The target is caffeine dehydrogenase subunit gamma from Pseudomonadota.

Target sequence: MTEISIKINGEEIATDVESRLSLADFIRDHRRLTGTHLGCEHGVCGACTVLMDGEPVRSCITLAGVSNGSEITTIEGFDDDEPMSQLRQAFHENHALQCGYCTPGMLVAARDIVTRLPDAEEDRVRLELAGNLCRCTGYVGIVKAILSVLEKRRT

Starting nanobody, numbered sequentially along the chain: QVQLQESGGGLVQAGSSLRLACAATGSDVSGYVLGWYRQAPGKQRGMVAIIASNGMPDYADSVKGRFTISRDNAKNTVYLQMNSLKPEDTATYYCHALDGRRIYSRRPRPEYWGQGTQVTVSS

Computed backbone of the complex, before any changes:
């Protein structure tokens, strides 16, 4: 058992966790935040992507025990977030919401792109999305959605 | 610190094949997104192909079906198999590596470029 203190979506949490417990399992099972999805569980698909200290991470290959002192934001933590509101709308308009399986992780990755890389063009957007799997939704729609938000945010 | 060295460029006839290799030294790149970019005289550098750490590739439309990117993590190397070459493929080809695992927001993601290898396709 490892003692941790972490902040999830603004809430301070202090508890003991098993040393092999993944961050994704902690979020889903111990905190009942099921908007973080599990896919491959080997860090290859991107479905489990959350923010840790403002940076996207694959929570399925991150241990909860080593996340001590960090701030975690899951998809549930973006309700009043302007970039996420723009992205949700743009995903809808560009048919990037064909299934819910990959959408939370993809939205977190997309938010990182539009906030960190305001001048990104298509090649850079595709580079930043590399490795995030979405078999249900066409990648073209996702890329178009991100580019549309980037353009709006430049003005 | 990652150093990237391209090899395999040259002069070939249209319709020929060529295989580029890019060996990385200094650090393990298995967690990086690896890629090939090209720049012809008077044009902007553009993506040709990229391959994520999980092996998922992405290609520019102009090369789909003709080029194949692959990686060998044991050799710390990325390859570009170029089939059915056209004169329009003539360019300097650059290897690229971007840290694809985790980003700490205070610093840019580590990103590296090779020096380039020339590919010339004659008609």
């Amino acid at each position: 058992m490892t003692e941790i203190s972490i902040k999830i979506n603004g809430e301070e949490i202090a508890t003991d966790v098993e040393s092999r417990l993944s961050l994704a399992d902690f979020i889903r099972d111990h905190r009942r935040l099921t908007g973080t999805h599990l896919g491959c569980e080997h860090g290859v698909c991107g479905a489990c992507t959350v923010l840790m200290d403002g940076e996207p991470v694959r929570s399925c290959i991150t241990l909860a025990g080593v996340s001590n002192g960090s701030e975690i934001t899951t998809i549930e933590g973006f309700d009043d977030d302007e970039p996420m509101s723009q992205l949700r709308q743009a995903f809808h308009e560009n048919h990037a919401l064909q299934c819910g399986y990959c959408t939370p992780g993809m939205l977190v990755a997309a938010r990182d792109i539009v906030t960190r890389l305001p001048d990104a063009e298509e090649d850079r957007v595709r580079l930043e999305l590399a490795g995030n799997l979405c078999r249900c939704t066409g990648y073209v729609g996702i890329v178009k959605a991100i580019l549309s938000v980037l353009e709006k945010r430049r003005t | 610190q990652v150093q990237l060295q391209e090899s395999g460029g040259g002069l070939v006839q249209a319709g020929s094949s060529l295989r580029l290799a890019c060996a990385a030294t200094g650090s393990d790149v298995s967690g990086y997104v690896l890629g090939w970019y090209r720049q012809a005289p008077g044009k902007q550098r553009g993506m040709v192909a990229i391959i994520a750490s999980n092996g998922m590739p992405d290609y520019a439309d102009s090369v789909k079906g003709r080029f194949t990117i692959s990686r060998d993590n044991a050799k710390n190397t990325v390859y570009l198999q170029m089939n059915s070459l056209k004169p329009e493929d003539t360019a300097t080809y650059y290897c690229h590596a971007l840290d694809g695992r985790r980003i700490y927001s205070r610093r840019p993601r580590p990103e590296y470029w090779g020096q380039g290898t020339q590919v010339t396709v004659s008609s």

The structures and binding effects described here all come from computation, not experiment.

## Step 1: Positions 54 and 100

What follows from changing the binder's Asn54 to Leu and Gly100 to Phe? Asn54, in CDR2, hydrogen-bonds to the backbone of target Gly131; Gly100, in CDR3, has no lasting contact.

The pair ranks higher and becomes the working design. The binder shifts, with Leu54 against target Val44 and Phe100 against target Arg58, Glu128 and Gly131. Added nonpolar contact probably outweighs some lost packing at target Leu127 and Ala130, though neither substitution earns the credit alone.

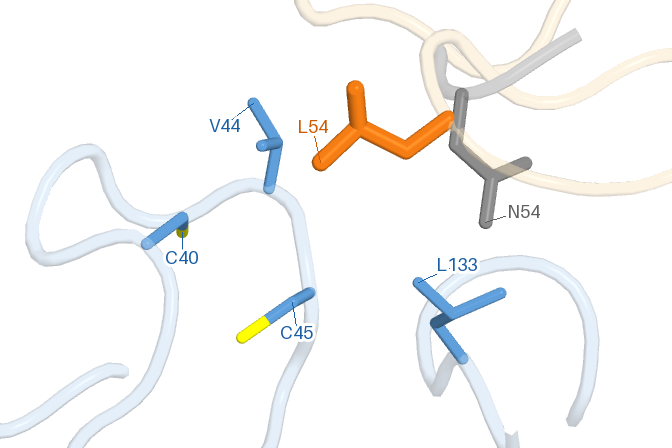
Asn54 to Leu near target Val44 and Leu133, old binder overlaid on the new pose, with the old side chain gray, the new orange and target residues blue. In every panel, a dashed line is a polar contact in that particular model; the discussion ignores those that don't recur across predictions.

## Step 2: Positions 100 and 104

How do Phe100 to Leu and Tyr104 to Trp fare in CDR3? Phe100 covers target Arg58, Glu128 and Gly131, while Tyr104 has no settled partner.

The modelled interaction gets weaker, so both are dropped. Leu100 keeps only target Glu128, and Trp104 reaches target Val66. Reduced coverage at 100 or awkward bulk at 104 could be responsible.

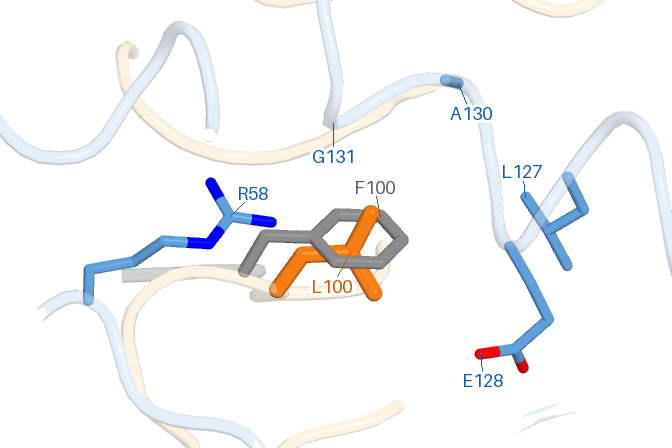
Phe100 to Leu beside target Arg58, Glu128 and Gly131.

## Step 3: Positions 58 and 106

What do Asp58 to Trp in CDR2 and Arg106 to His in CDR3 do? The binder's Asp58 forms a salt bridge with target Arg126, and Arg106 touches nothing consistently.

Predicted affinity rises, and both join the working design. Trp58 lies against target Arg126, His106 hydrogen-bonds to the backbone of target Glu55, and the binder's Arg102 gains a salt bridge to that glutamate. Better CDR3 anchoring may compensate for the charge pair lost at 58.

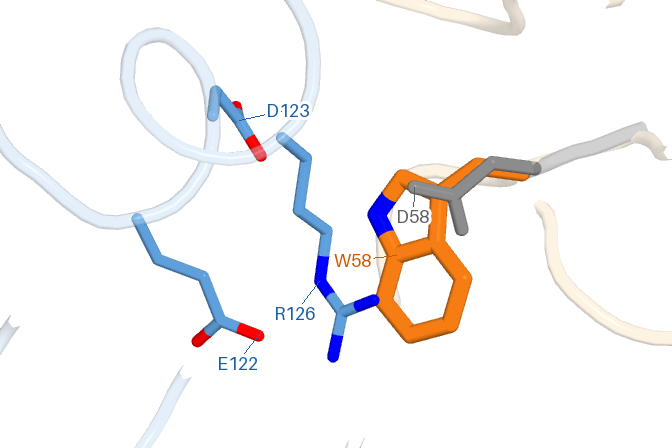
Asp58 to Trp beside target Asp123 and Arg126.

## Step 4: Positions 53 and 102

What happens with Ser53 to Asp in CDR2 and Arg102 to Lys in CDR3? Ser53 grazes target Val44 and Leu133. Arg102 pairs with target Glu55, rests on target Val57 and hydrogen-bonds backbone to backbone with target Arg58.

This variant ranks far lower and is discarded. Lys102 holds no stable contact, and the binder's new Asp53 sits against target Val44. Positive charge alone may not replace arginine's broad guanidinium group, and a carboxylate beside valine is probably costly too.

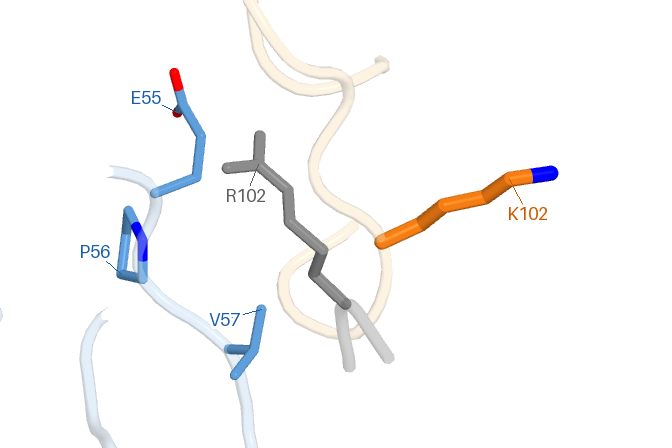
Arg102 to Lys near target Glu55, Pro56 and Val57.

## Step 5: Positions 50 and 96

How does the binder respond to Ile50 to Leu in CDR2 and His96 to Tyr in CDR3? Both original residues lean on target Leu127.

The result is far inferior by the score, and neither is kept. Both replacements still touch that leucine, but the binder's Arg102 loses target Val57 and Arg58, and its Ile103 loses target Ile61. Altered shapes here may displace the loop, although the local contacts offer no explanation.

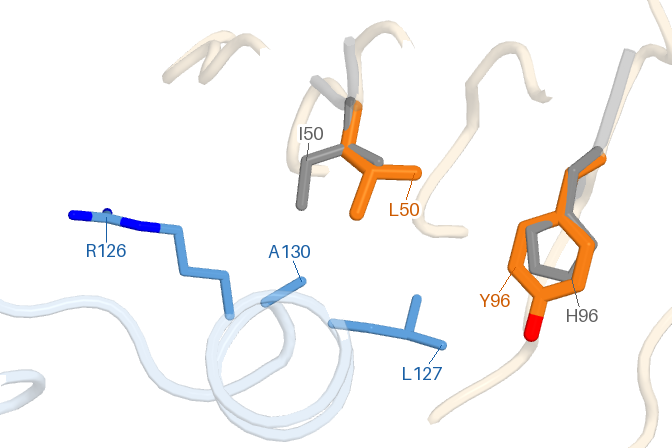
Ile50 to Leu and His96 to Tyr around target Leu127.

## Step 6: Positions 100 and 103

What comes of Phe100 to Pro and Ile103 to Thr, both in CDR3? Phe100 rests on target Glu128 and Gly131, and Ile103 on target Ile61 and Thr62.

Predicted affinity falls, leaving the working design unchanged. Pro100 and Thr103 gain backbone hydrogen bonds to target Arg58 and Thr62, respectively, but Pro100 no longer reaches target Glu128. The new bonds may not repay the lost nonpolar surface.

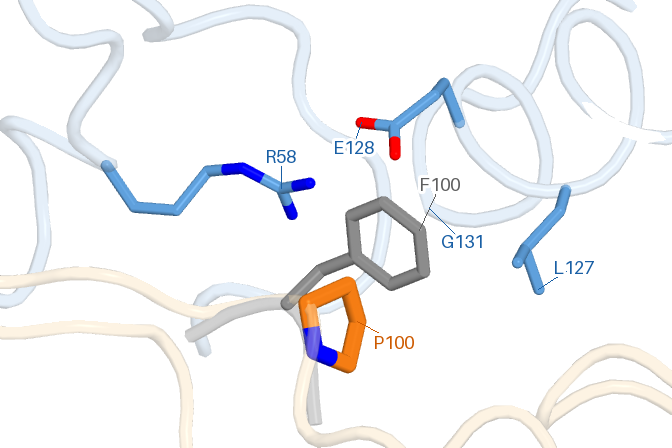
Phe100 to Pro near target Arg58, Glu128 and Gly131.

## Step 7: Positions 100 and 106

Where do Phe100 to Ser and His106 to Arg lead? Phe100 covers target Glu128 and Gly131; His106 bonds to the backbone of target Glu55.

They are predicted to destabilize the complex greatly and are set aside. Ser100 makes only a backbone hydrogen bond, to target Arg58. Arg106 pairs with target Asp53, while the binder's Arg102 loses its bridge to target Glu55. Both the missing ring and the rearranged charges plausibly contribute.

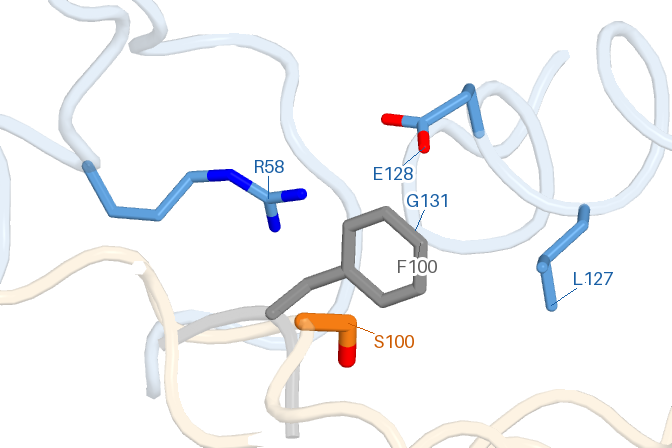
Phe100 to Ser near target Arg58, Glu128 and Gly131.

## Step 8: Positions 103 and 105

What is the effect of Ile103 to Pro and Ser105 to Pro in CDR3? Ile103 contacts target Ile61 and Thr62. Ser105 touches target Met52 and Glu55 and hydrogen-bonds to target Asp53.

The modelled interaction gets stronger, and both prolines enter the working design. Pro103 keeps target Ile61 and forms a backbone hydrogen bond with target Thr62; Pro105 keeps target Met52 and Glu55. Between them, Tyr104 settles on target Thr62 and bonds to the backbone of target Leu63. Proline restricts backbone motion, so the pair may hold the loop in a fitting shape.

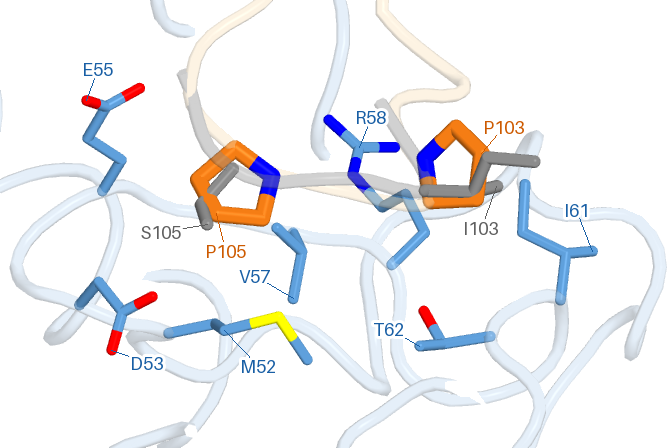
Ile103 to Pro and Ser105 to Pro beside target Met52, Glu55, Ile61 and Thr62.

## Step 9: Positions 100 and 101

How do Phe100 to Leu and Arg101 to His compare? Phe100 contacts target Glu128 and Gly131 and now has a backbone hydrogen bond with target Arg58. Its CDR3 neighbor Arg101 lies on target Gly43 and Val44.

The ranking is essentially unchanged, and the working design stays. Leu100 reproduces the phenylalanine's contacts, while His101 retains target Gly43. In this loop, 100 apparently need not be aromatic, nor 101 arginine.

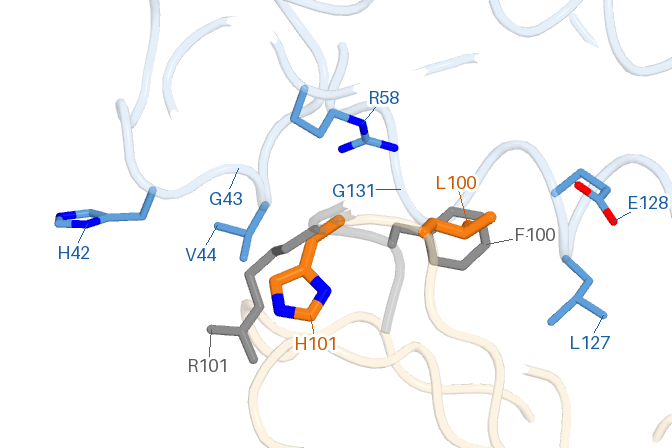
Phe100 to Leu and Arg101 to His near target Gly43, Val44, Glu128 and Gly131.

## Step 10: Positions 102 and 105

What do Arg102 to Gly and Pro105 to Leu bring? Arg102 engages target Glu55 and the backbone of target Arg58; Pro105 sits on target Met52 and Glu55.

Predicted affinity falls sharply, and both are rejected. No reliable binding arrangement emerges, so new contacts cannot be read. Removing a salt bridge while loosening the loop is a likely cause.

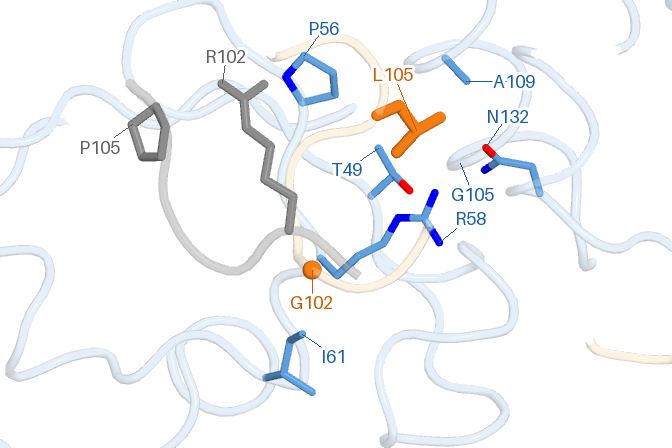
Arg102 to Gly and Pro105 to Leu, overlaid on the earlier pose near target Pro56, Arg58 and Ile61.

## Step 11: Positions 52 and 100

What about Ala52 to Arg in CDR2 with Phe100 to Asn? Ala52 only brushes target Ala130 and Leu133, while Phe100 contacts target Arg58, Glu128 and Gly131.

The variant ranks much lower and is not retained. Its placement on the target is uncertain. Arginine may crowd a nonpolar spot, and asparagine may cover the surface at 100 poorly.

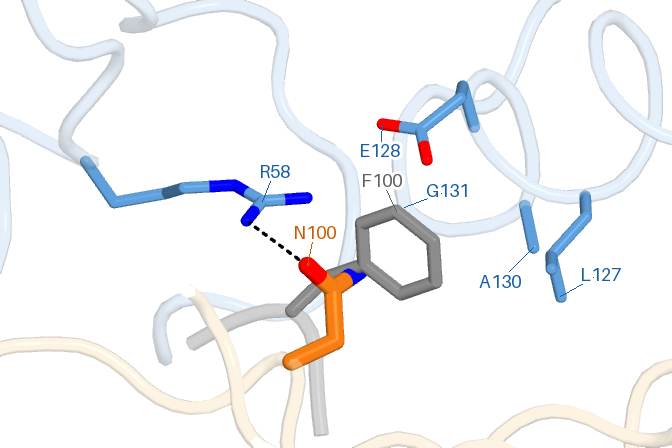
Phe100 to Asn near target Arg58, Glu128 and Gly131.

## Step 12: Positions 33 and 109

How do Val33 to Phe in CDR1 and Arg109 to Tyr in CDR3 turn out? Val33 touches target Ala130. Arg109 forms a salt bridge with target Glu128, close to the target's like-charged Arg116 and Arg124.

The modelled interaction gets much weaker, so neither carries forward. With no dependable structure, the cause is conjectural: phenylalanine may be too large at 33, and tyrosine cannot supply the salt bridge.

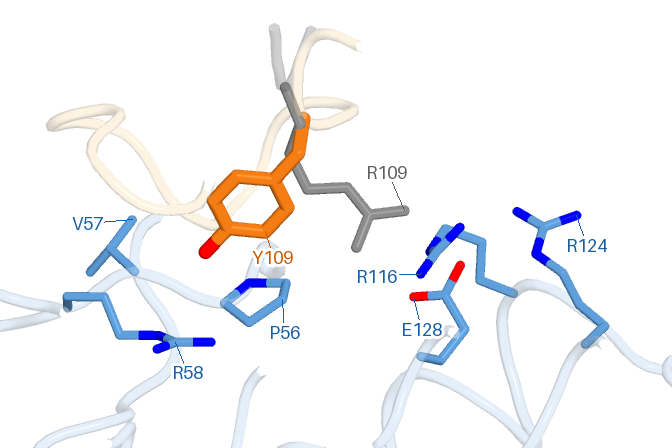
Arg109 to Tyr, overlaid on the earlier pose near target Arg116, Arg124 and Glu128.

## Step 13: Positions 58 and 101

What results from Trp58 to Asp together with Arg101 to Glu? Trp58 rests on target Arg126 and Tyr139, and Arg101 on target Gly43 and Val44.

The combination is far inferior by the score and is dropped. The model cannot place the binder with confidence. Either substitution might be responsible; reversing the charge at 101 could disturb a loop that binds near acidic target residues.

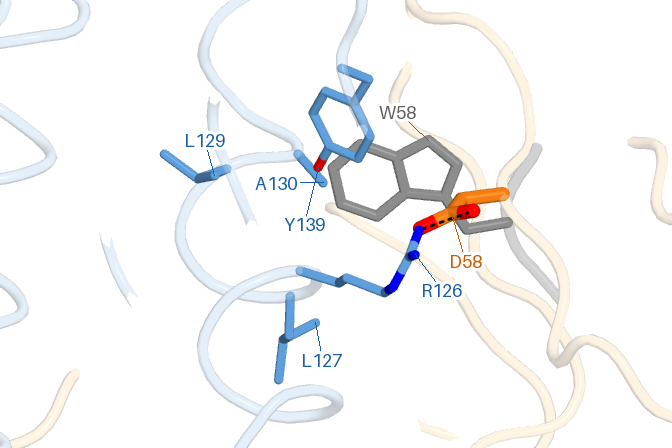
Trp58 to Asp near target Arg126 and Tyr139.

## Step 14: Position 58

What does Trp58 to Asp do alone? The tryptophan again starts against target Arg126 and Tyr139.

It is predicted to stabilize the complex and enters the working design. Asp58 restores the salt bridge to target Arg126, and the binder's Ser53 and Leu54 close on target Val44. Charge pairing seems to suit this site better than a large ring. This implicates Glu101 in step 13 and suggests that His106 drove the gain in step 3, although the loop has since changed.

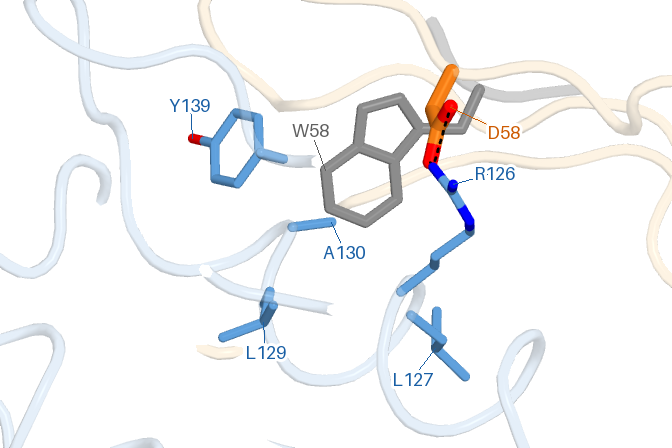
Trp58 to Asp alone, beside target Arg126 and Tyr139.

## Step 15: Positions 100 and 109

What follows from Phe100 to Tyr and Arg109 to Asn? Phe100 lies on target Glu128 and Gly131, and Arg109 pairs with the same glutamate.

Predicted affinity falls steeply, and both are discarded. Tyr100 keeps the ring's contacts and adds a hydrogen bond to the backbone of target Leu127, whereas Asn109 has no persistent partner. The lost salt bridge is a likely cause, though the added hydroxyl could also cost something.

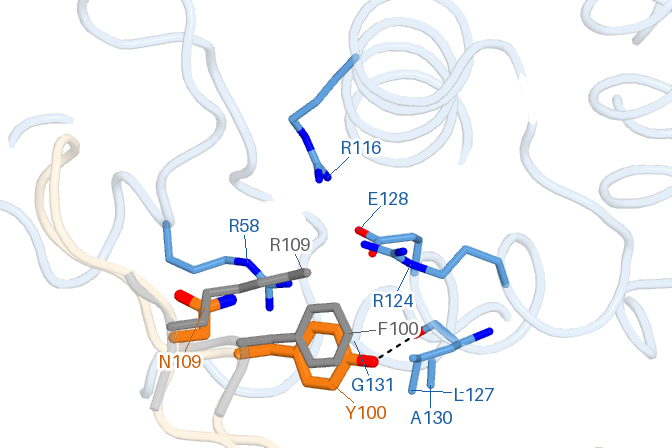
Phe100 to Tyr and Arg109 to Asn near target Arg124, Leu127 and Glu128.

## What the predictions favor

The best design overall comes from step 14. It ranks far higher than the start, has a confidently modelled interface, and differs by Leu54, Phe100, Pro103, Pro105 and His106.

Final sequence: QVQLQESGGGLVQAGSSLRLACAATGSDVSGYVLGWYRQAPGKQRGMVAIIASLGMPDYADSVKGRFTISRDNAKNTVYLQMNSLKPEDTATYYCHALDFRRPYPHRPRPEYWGQGTQVTVSS

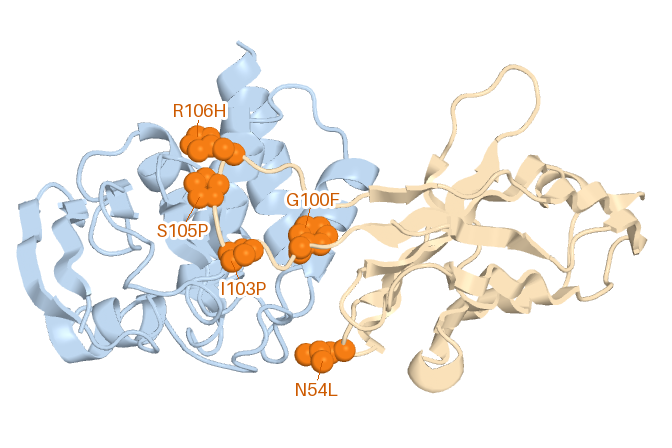
The whole final complex, with the target pale blue, the binder pale orange and side chains differing from the start as orange spheres.

The predictions favor three charge pairs: binder Asp58 with target Arg126, binder Arg102 with target Glu55, and binder Arg109 with target Glu128. They also favor nonpolar cover, with Leu54 on target Val44 and Leu133, and Phe100, or possibly leucine, over target Glu128 and Gly131. In CDR3, prolines at 103 and 105 flank Tyr104 along target Met52, Ile61 and Thr62, and His106 hydrogen-bonds to target Glu55. The binder's Val33, His96 and Leu98 hold the patch at target Leu127 and Ala130.

The modelled results argue against replacing Arg102 or Arg109, placing acids at 53 or 101, using small polar residues at 100, or enlarging 33, 52 or 96. Each warning rests on paired substitutions, so blame for any single position remains an inference.